A tryptophan is the most distinctive feature of this site. It sits in a strand of UPF0102 protein I6B53_06580, from Actinomycetaceae, with a leucine, a glutamine, an isoleucine and a glutamate as close neighbors. The binder was a nanobody, a single antibody domain that makes most of its contacts through three loops, CDR1 to CDR3. All structures and outcomes here were computed, none measured: each variant was judged by its modelled complex with the target.

Target sequence: MQLSHRKALGRAGEEHAVALLKSAGYEVVQRNWRDGRRGELDIIAETPETTVVVEVRTRIGDLHGTPLESVDERKMRRLRGLAAAWAREHACKTHLRIDVMALTVPSTSRQEAVRQCEAGTVDLDSLGVHLQWIEALQ

Starting nanobody: QVQLQESGGGLVQPGGSLRLSCAASGDTSSINLEGWYRQSPGKQRELVATITRRGATVHVYSVKGRFTISRENAKNAWYLQMNSLKPEDTGVYYCHAIRLGEPPSWGQGTQVTVSS

Structure prediction before any mutation:
């Protein structure tokens, strides 16, 4: 899969995650927030009681036997550092949580996923995307 | 290991209701996500609904407003209430659980048939 297709799929995954968060009662307050060259947070959303940083992973793969990999320690440490920086900059007073949303397009949908990426209109529901939303604690 | 057992499937007329139950046993404290999938004849297995550890729910568009996922933590069980059933809801329904770093856990499936 070409780099441009991976970027298109990633953008579609982020849009899908935003829609899911809104339907679950969250307000999305920030997207793609960068802390200089240290990194980027994908989505920041909140309820009155909680602020959640959502790391979005979007891929094409096998859903039946493949484990959902945990977020590796280095990545989690980086996410926590970025989340803390965001919280300081925005005077965040609510409890902060880091979640992962893994969006997996079944391999049987690969050709259609590529076609949609090339057309510029990716609809993950039409591709049969599976959602794994893991609420991780900081 | 986690074992999942579905119940509640059956034959129902269009417009009817069914309630599916999934009972989990084994290492249930490590479950991160619970859900329901279905497989209609000639199609791939697809998501129906999921519920997160903190109780957030997601329902796919085709069932939104008709199906409701819920969970009873004290019993290590979750449910799918299915109302206003349509013939296109016919399929095998599987309960599903995720534990990070482990293969997904699946039940054996329960048949739901909606026909006049």

Numbering runs sequentially along each chain, so it doesn't follow antibody schemes. The tryptophan is the target's W133, in the strand from H130 to E135. In the starting model, CDR1 and CDR2 covered this strand, while CDR3 reached toward the target's loop around P67. Each step below was tried on the running best.

## Step 1: E102->Q

Benchmarked against the running best, here the starting design, the E102->Q variant ranked far lower for predicted binding. E102, in CDR3, had made only slight contact with the target's P67 and L68. With Q102, the model found no placement it could trust. The mutation removed a negative charge at nearly constant size, but such thin contacts don't explain so large a drop. E102 stayed.

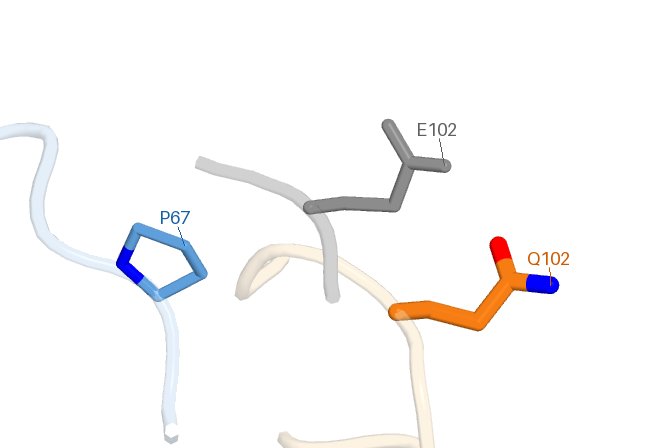
Close-up of E102->Q near the target's P67, with the old side chain in gray, the new one in orange and the target in blue. In every panel, a dashed line is a polar contact in that particular model; the description keeps to bonds found in a majority of the models.

## Step 2: T52->Y

Carrying T52->Y, the binder was predicted to attach to the target far less firmly. T52, in CDR2, had lain against the target's W133 and E135 and hydrogen-bonded to E135. Y52 gave no reliable complex. Tyrosine keeps a hydroxyl but adds a bulky ring, which was probably too large for the space threonine had filled. The running best kept T52.

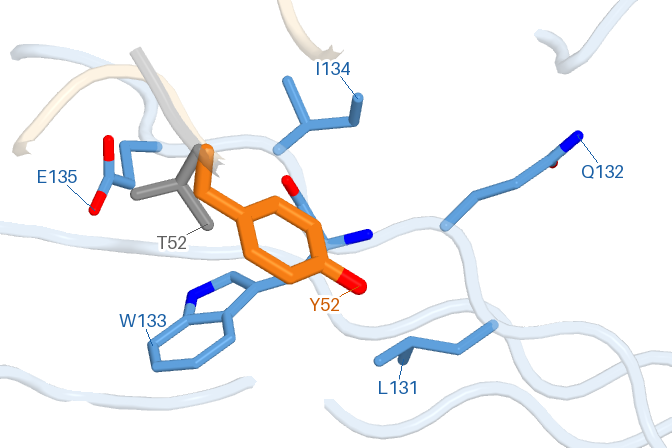
Close-up of T52->Y, laid onto the earlier design's pose, with the target's W133 and E135 among the residues drawn.

## Step 3: L33->I with T52->R

The pair L33->I and T52->R in the binder was expected to lower affinity for the target by a large margin. L33, in CDR1, had rested on the target's Q132, and T52 was again the residue bonded to E135. The modelled complex was no longer dependable. Arginine's positive charge might seem a good match for E135, but it is also much longer than threonine, and that may have cost more than the charge gained. Because the two mutations came together, neither can be blamed alone. Both were dropped.

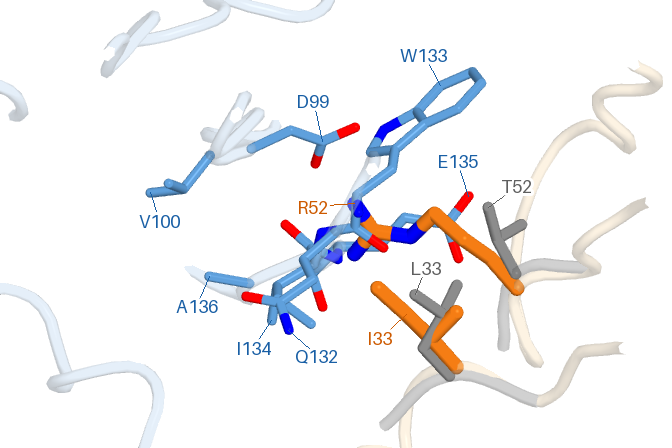
Close-up of L33->I and T52->R, laid onto the earlier design's pose, with the target's Q132, W133 and E135 among the residues drawn.

## Step 4: A56->W

Mutant A56->W; predicted target binding was sharply diminished. A56, in CDR2, had placed its small methyl group against the target's W133. Replacing it with tryptophan left the model without a convincing pose. Two aromatic rings can stack well, but the likeliest problem here was sheer size at a spot that had held one of the smallest side chains. A56 was retained.

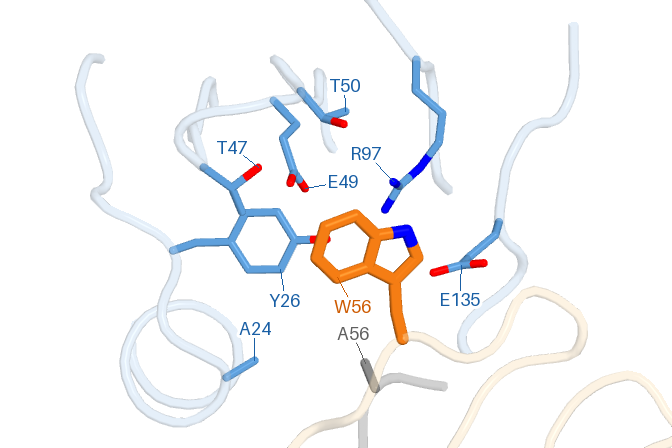
Close-up of A56->W, with the target's A24, R97 and E135 among the residues drawn.

## Step 5: T52->N

Benchmarked against the running best, the T52->N variant ranked far lower for predicted binding. Asparagine is close to threonine in size and can also form hydrogen bonds, yet the model again failed to settle on a pose. Unlike threonine, it has no methyl group to offer W133, so polarity alone was probably not enough beside the target's W133 and E135. T52 stayed once more.

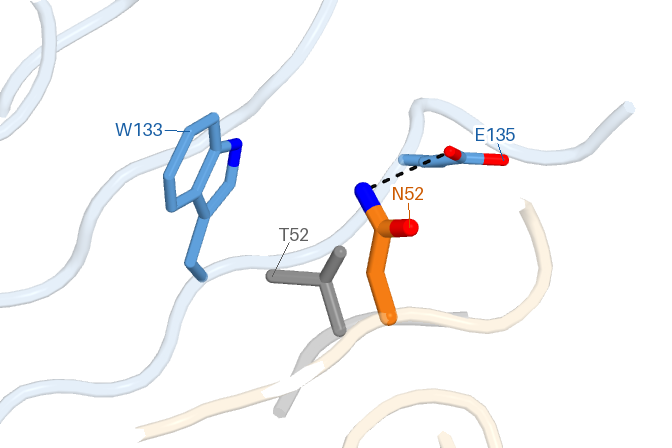
Close-up of T52->N beside the target's W133 and E135.

## Step 6: T52->P with L100->P

Carrying T52->P and L100->P, the binder was predicted to attach to the target far less firmly. T52 had its contacts with W133 and E135, while L100, in CDR3, had nestled against the target's L68 and S70. No trustworthy complex came out of the double change. Proline's side chain can't hydrogen-bond, so the link from position 52 to E135 could not be kept, though the share owed to each mutation is unknown. Neither was carried forward.

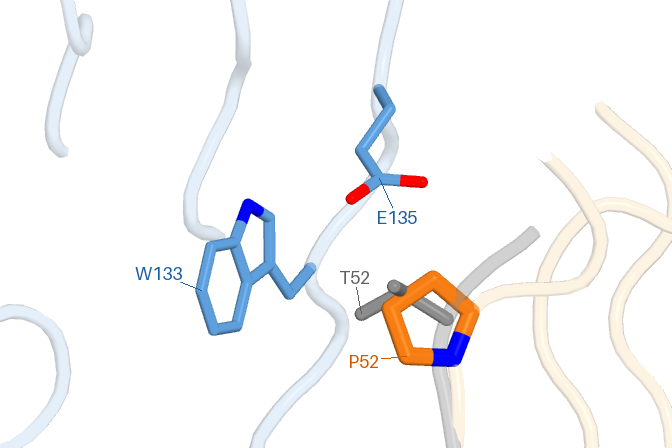
Close-up of T52->P, laid onto the earlier design's pose, beside the target's W133 and E135.

## Step 7: L33->M

L33->M in the binder was expected to raise affinity for the target. L33 had touched only Q132 of the target; M33 reached L131, Q132 and W133. Methionine is longer and more flexible than leucine, which probably let it spread along the strand. M33 joined the running best.

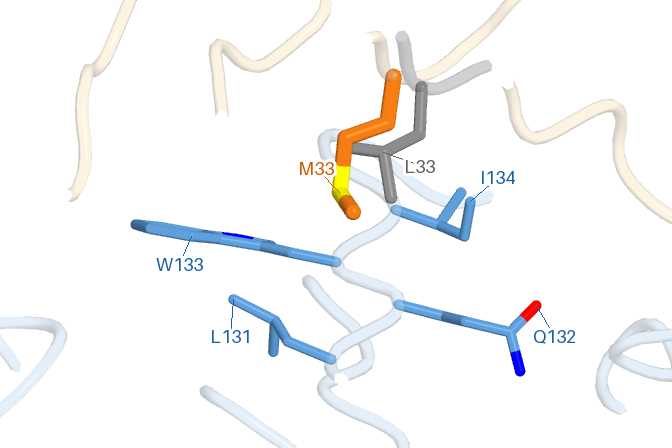
Close-up of L33->M, with the target's L131, Q132 and W133 among the residues drawn.

## Step 8: T50->F with I98->A

Mutant T50->F and I98->A; predicted target binding was enhanced. T50, in CDR2, had been only marginally in contact with the target's L131. F50 pressed against L20, L131 and W133, a greasy patch that plausibly suits an aromatic ring. In CDR3, A98 still met Q132 despite its smaller side chain. Elsewhere, V58 left W133 for S23 and A24, Q44 lost its hydrogen bond to T108, and L100 lost L68. The two mutations were never separated, so the gain belongs to the pair. Both were carried forward.

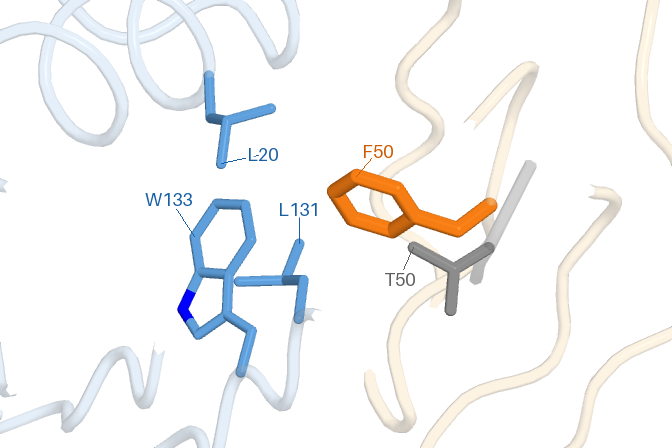
Close-up of T50->F beside the target's L20, L131 and W133.

## Step 9: G101->V

Benchmarked against the running best, the G101->V variant ranked about equally for predicted binding. G101, in CDR3, had sat at the margin of the target's T66 and P67, and V101 only grazed T66. The added bulk found no real partner, which probably explains the flat result. G101 remained in the running best.

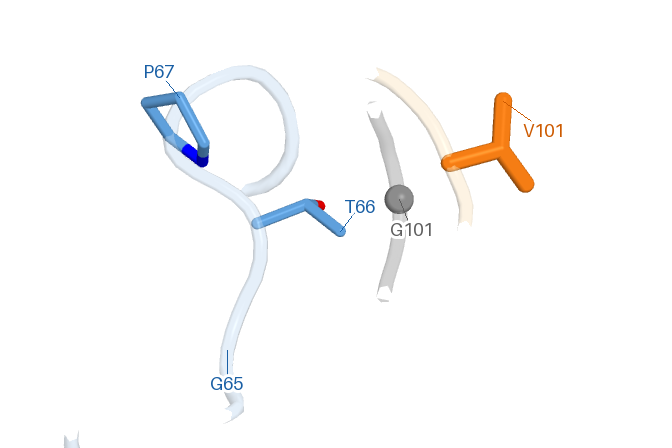
Close-up of G101->V near the target's G65, T66 and P67.

## Step 10: T52->I

Carrying T52->I, the binder was predicted to attach to the target far less firmly. The nanobody took up a different pose, in which I52 was just within reach of the target's L20 and had lost both W133 and E135. Isoleucine is branched like threonine but has a hydrocarbon in place of the hydroxyl, so it could not keep the hydrogen bond to E135. That loss probably contributed. T52 held its place.

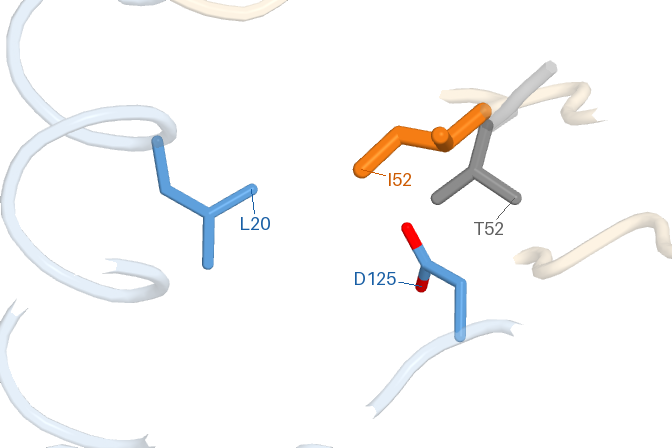
Close-up of T52->I, with the old binder laid onto the new pose, near the target's L20 and D125.

## Step 11: R54->N

R54->N in the binder was expected to lower affinity for the target by a large margin. R54, in CDR2, had leaned on the target's R97 and E135 while its backbone hydrogen-bonded to E135. N54 kept the backbone bond and the contact with E135 but lost R97, and the whole pose shifted. Removing a positive charge near R97 might have eased repulsion, but it also took away an attraction to the negative E135, which may have mattered more. R54 was kept.

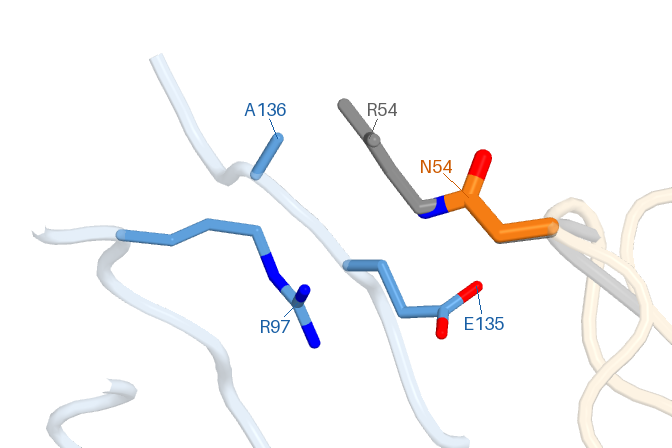
Close-up of R54->N beside the target's R97, E135 and A136.

## Step 12: M33->L

Mutant M33->L; predicted target binding was sharply diminished. This restored the original leucine, now alongside F50 and A98. L33 still touched the target's L131 and W133 but no longer Q132. Leucine's shorter reach fits that lost contact, though one contact seems too little to account for so large a fall. M33 stayed.

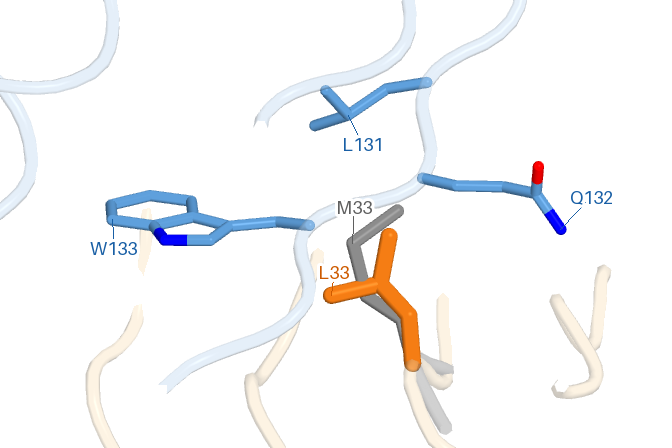
Close-up of M33->L beside the target's L131, Q132 and W133.

## Step 13: M33->Q

Benchmarked against the running best, the M33->Q variant ranked higher for predicted binding. Methionine had relied on greasy contact; the side chain of Q33 instead hydrogen-bonded to the target's backbone at L131 and W133. Glutamine is about as long as methionine but polar, so it could plausibly serve the strand's backbone. Around it, N32 gained a hydrogen bond to Q132, Q44 met G128, and L100 regained L68, while V58 lost S23. Q33 replaced M33 in the running best.

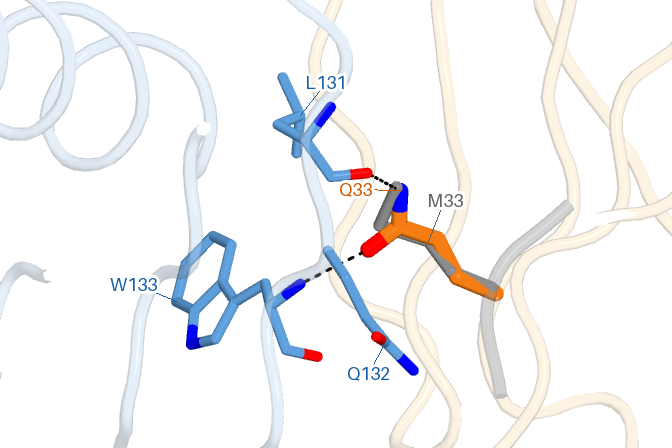
Close-up of M33->Q beside the target's L131, Q132 and W133.

## Step 14: H96->I

Carrying H96->I, the binder was predicted to attach to the target far less firmly. H96, in CDR3, had only brushed the target's L131, and I96 only brushed H130. Larger changes came elsewhere: N32 lost its hydrogen bond to Q132, Q44 lost G128, and V58 exchanged A24 for W133. The contacts at position 96 itself don't explain the result. H96 was kept.

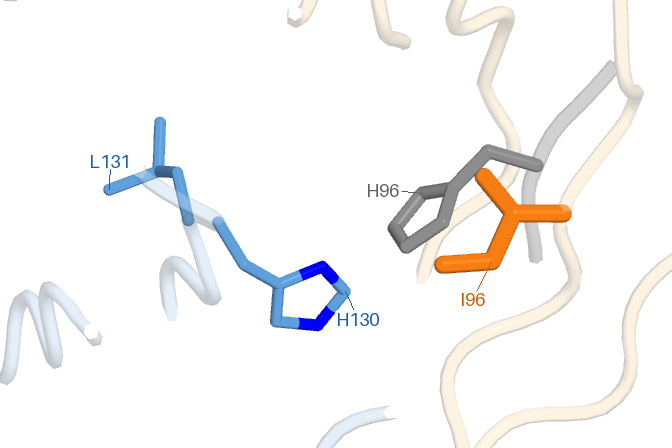
Close-up of H96->I beside the target's H130 and L131.

## Step 15: P103->N

P103->N in the binder was expected to raise affinity for the target. P103, in CDR3, had lain against the target's H64. N103 moved to D62, and its side chain hydrogen-bonded to the backbone of L63, a bond proline's side chain cannot make; that probably helped. Nearby, the backbone of G101 bonded to E69 and P104 met H130, while L100 lost L68. N103 was carried forward.

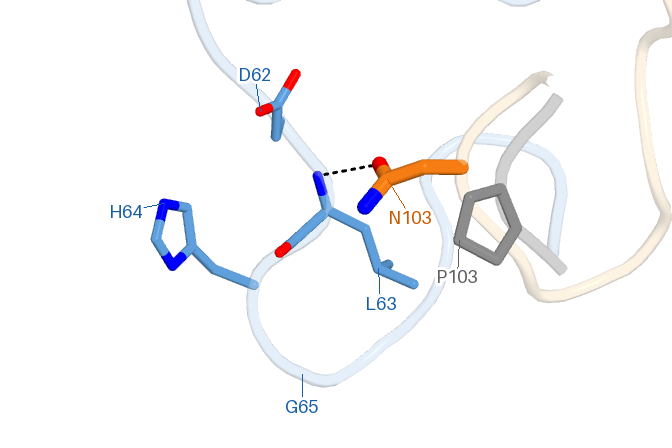
Close-up of P103->N, with the target's D62, L63 and H64 among the residues drawn.

## The final design

The last running best was the best overall, with a predicted improvement over the start that was large. It differs by four mutations: L33->Q, T50->F, I98->A and P103->N.

Final nanobody: QVQLQESGGGLVQPGGSLRLSCAASGDTSSINQEGWYRQSPGKQRELVAFITRRGATVHVYSVKGRFTISRENAKNAWYLQMNSLKPEDTGVYYCHAARLGENPSWGQGTQVTVSS

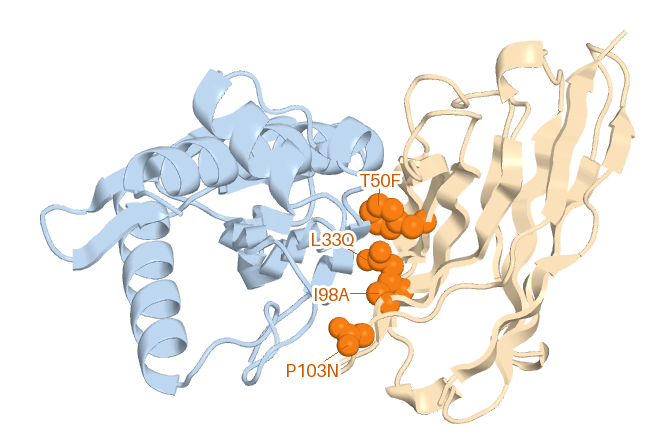
The whole final complex, with the target in pale blue, the binder in pale orange and the side chains that differ from the start as orange spheres.

## What this target wants from a binder

The predictions favor a binder that reads the strand from H130 to E135 closely. Position 52 was the least forgiving. Threonine, small with both a methyl and a hydroxyl, met W133 and E135, and none of the five replacements held up, though arginine and proline were tested only alongside other mutations. At position 33, the predictions favor a long, flexible side chain, and a polar glutamine that can bond to the strand's backbone over methionine; leucine did worse than either.

Beside these, an aromatic at position 50 appears to suit L20, L131 and W133, with the caution that it arrived together with alanine at 98. Position 54 favors arginine near E135, despite R97 close by, and position 56 favors a small residue over tryptophan. At the target's loop from D62 to E69, a polar asparagine at 103 looks better than proline, while valine at 101 brought nothing.

What to avoid, by these predictions, is bulk at 52 or 56 and the loss of E102 or H96, two sensitive positions whose direct contacts don't reveal why.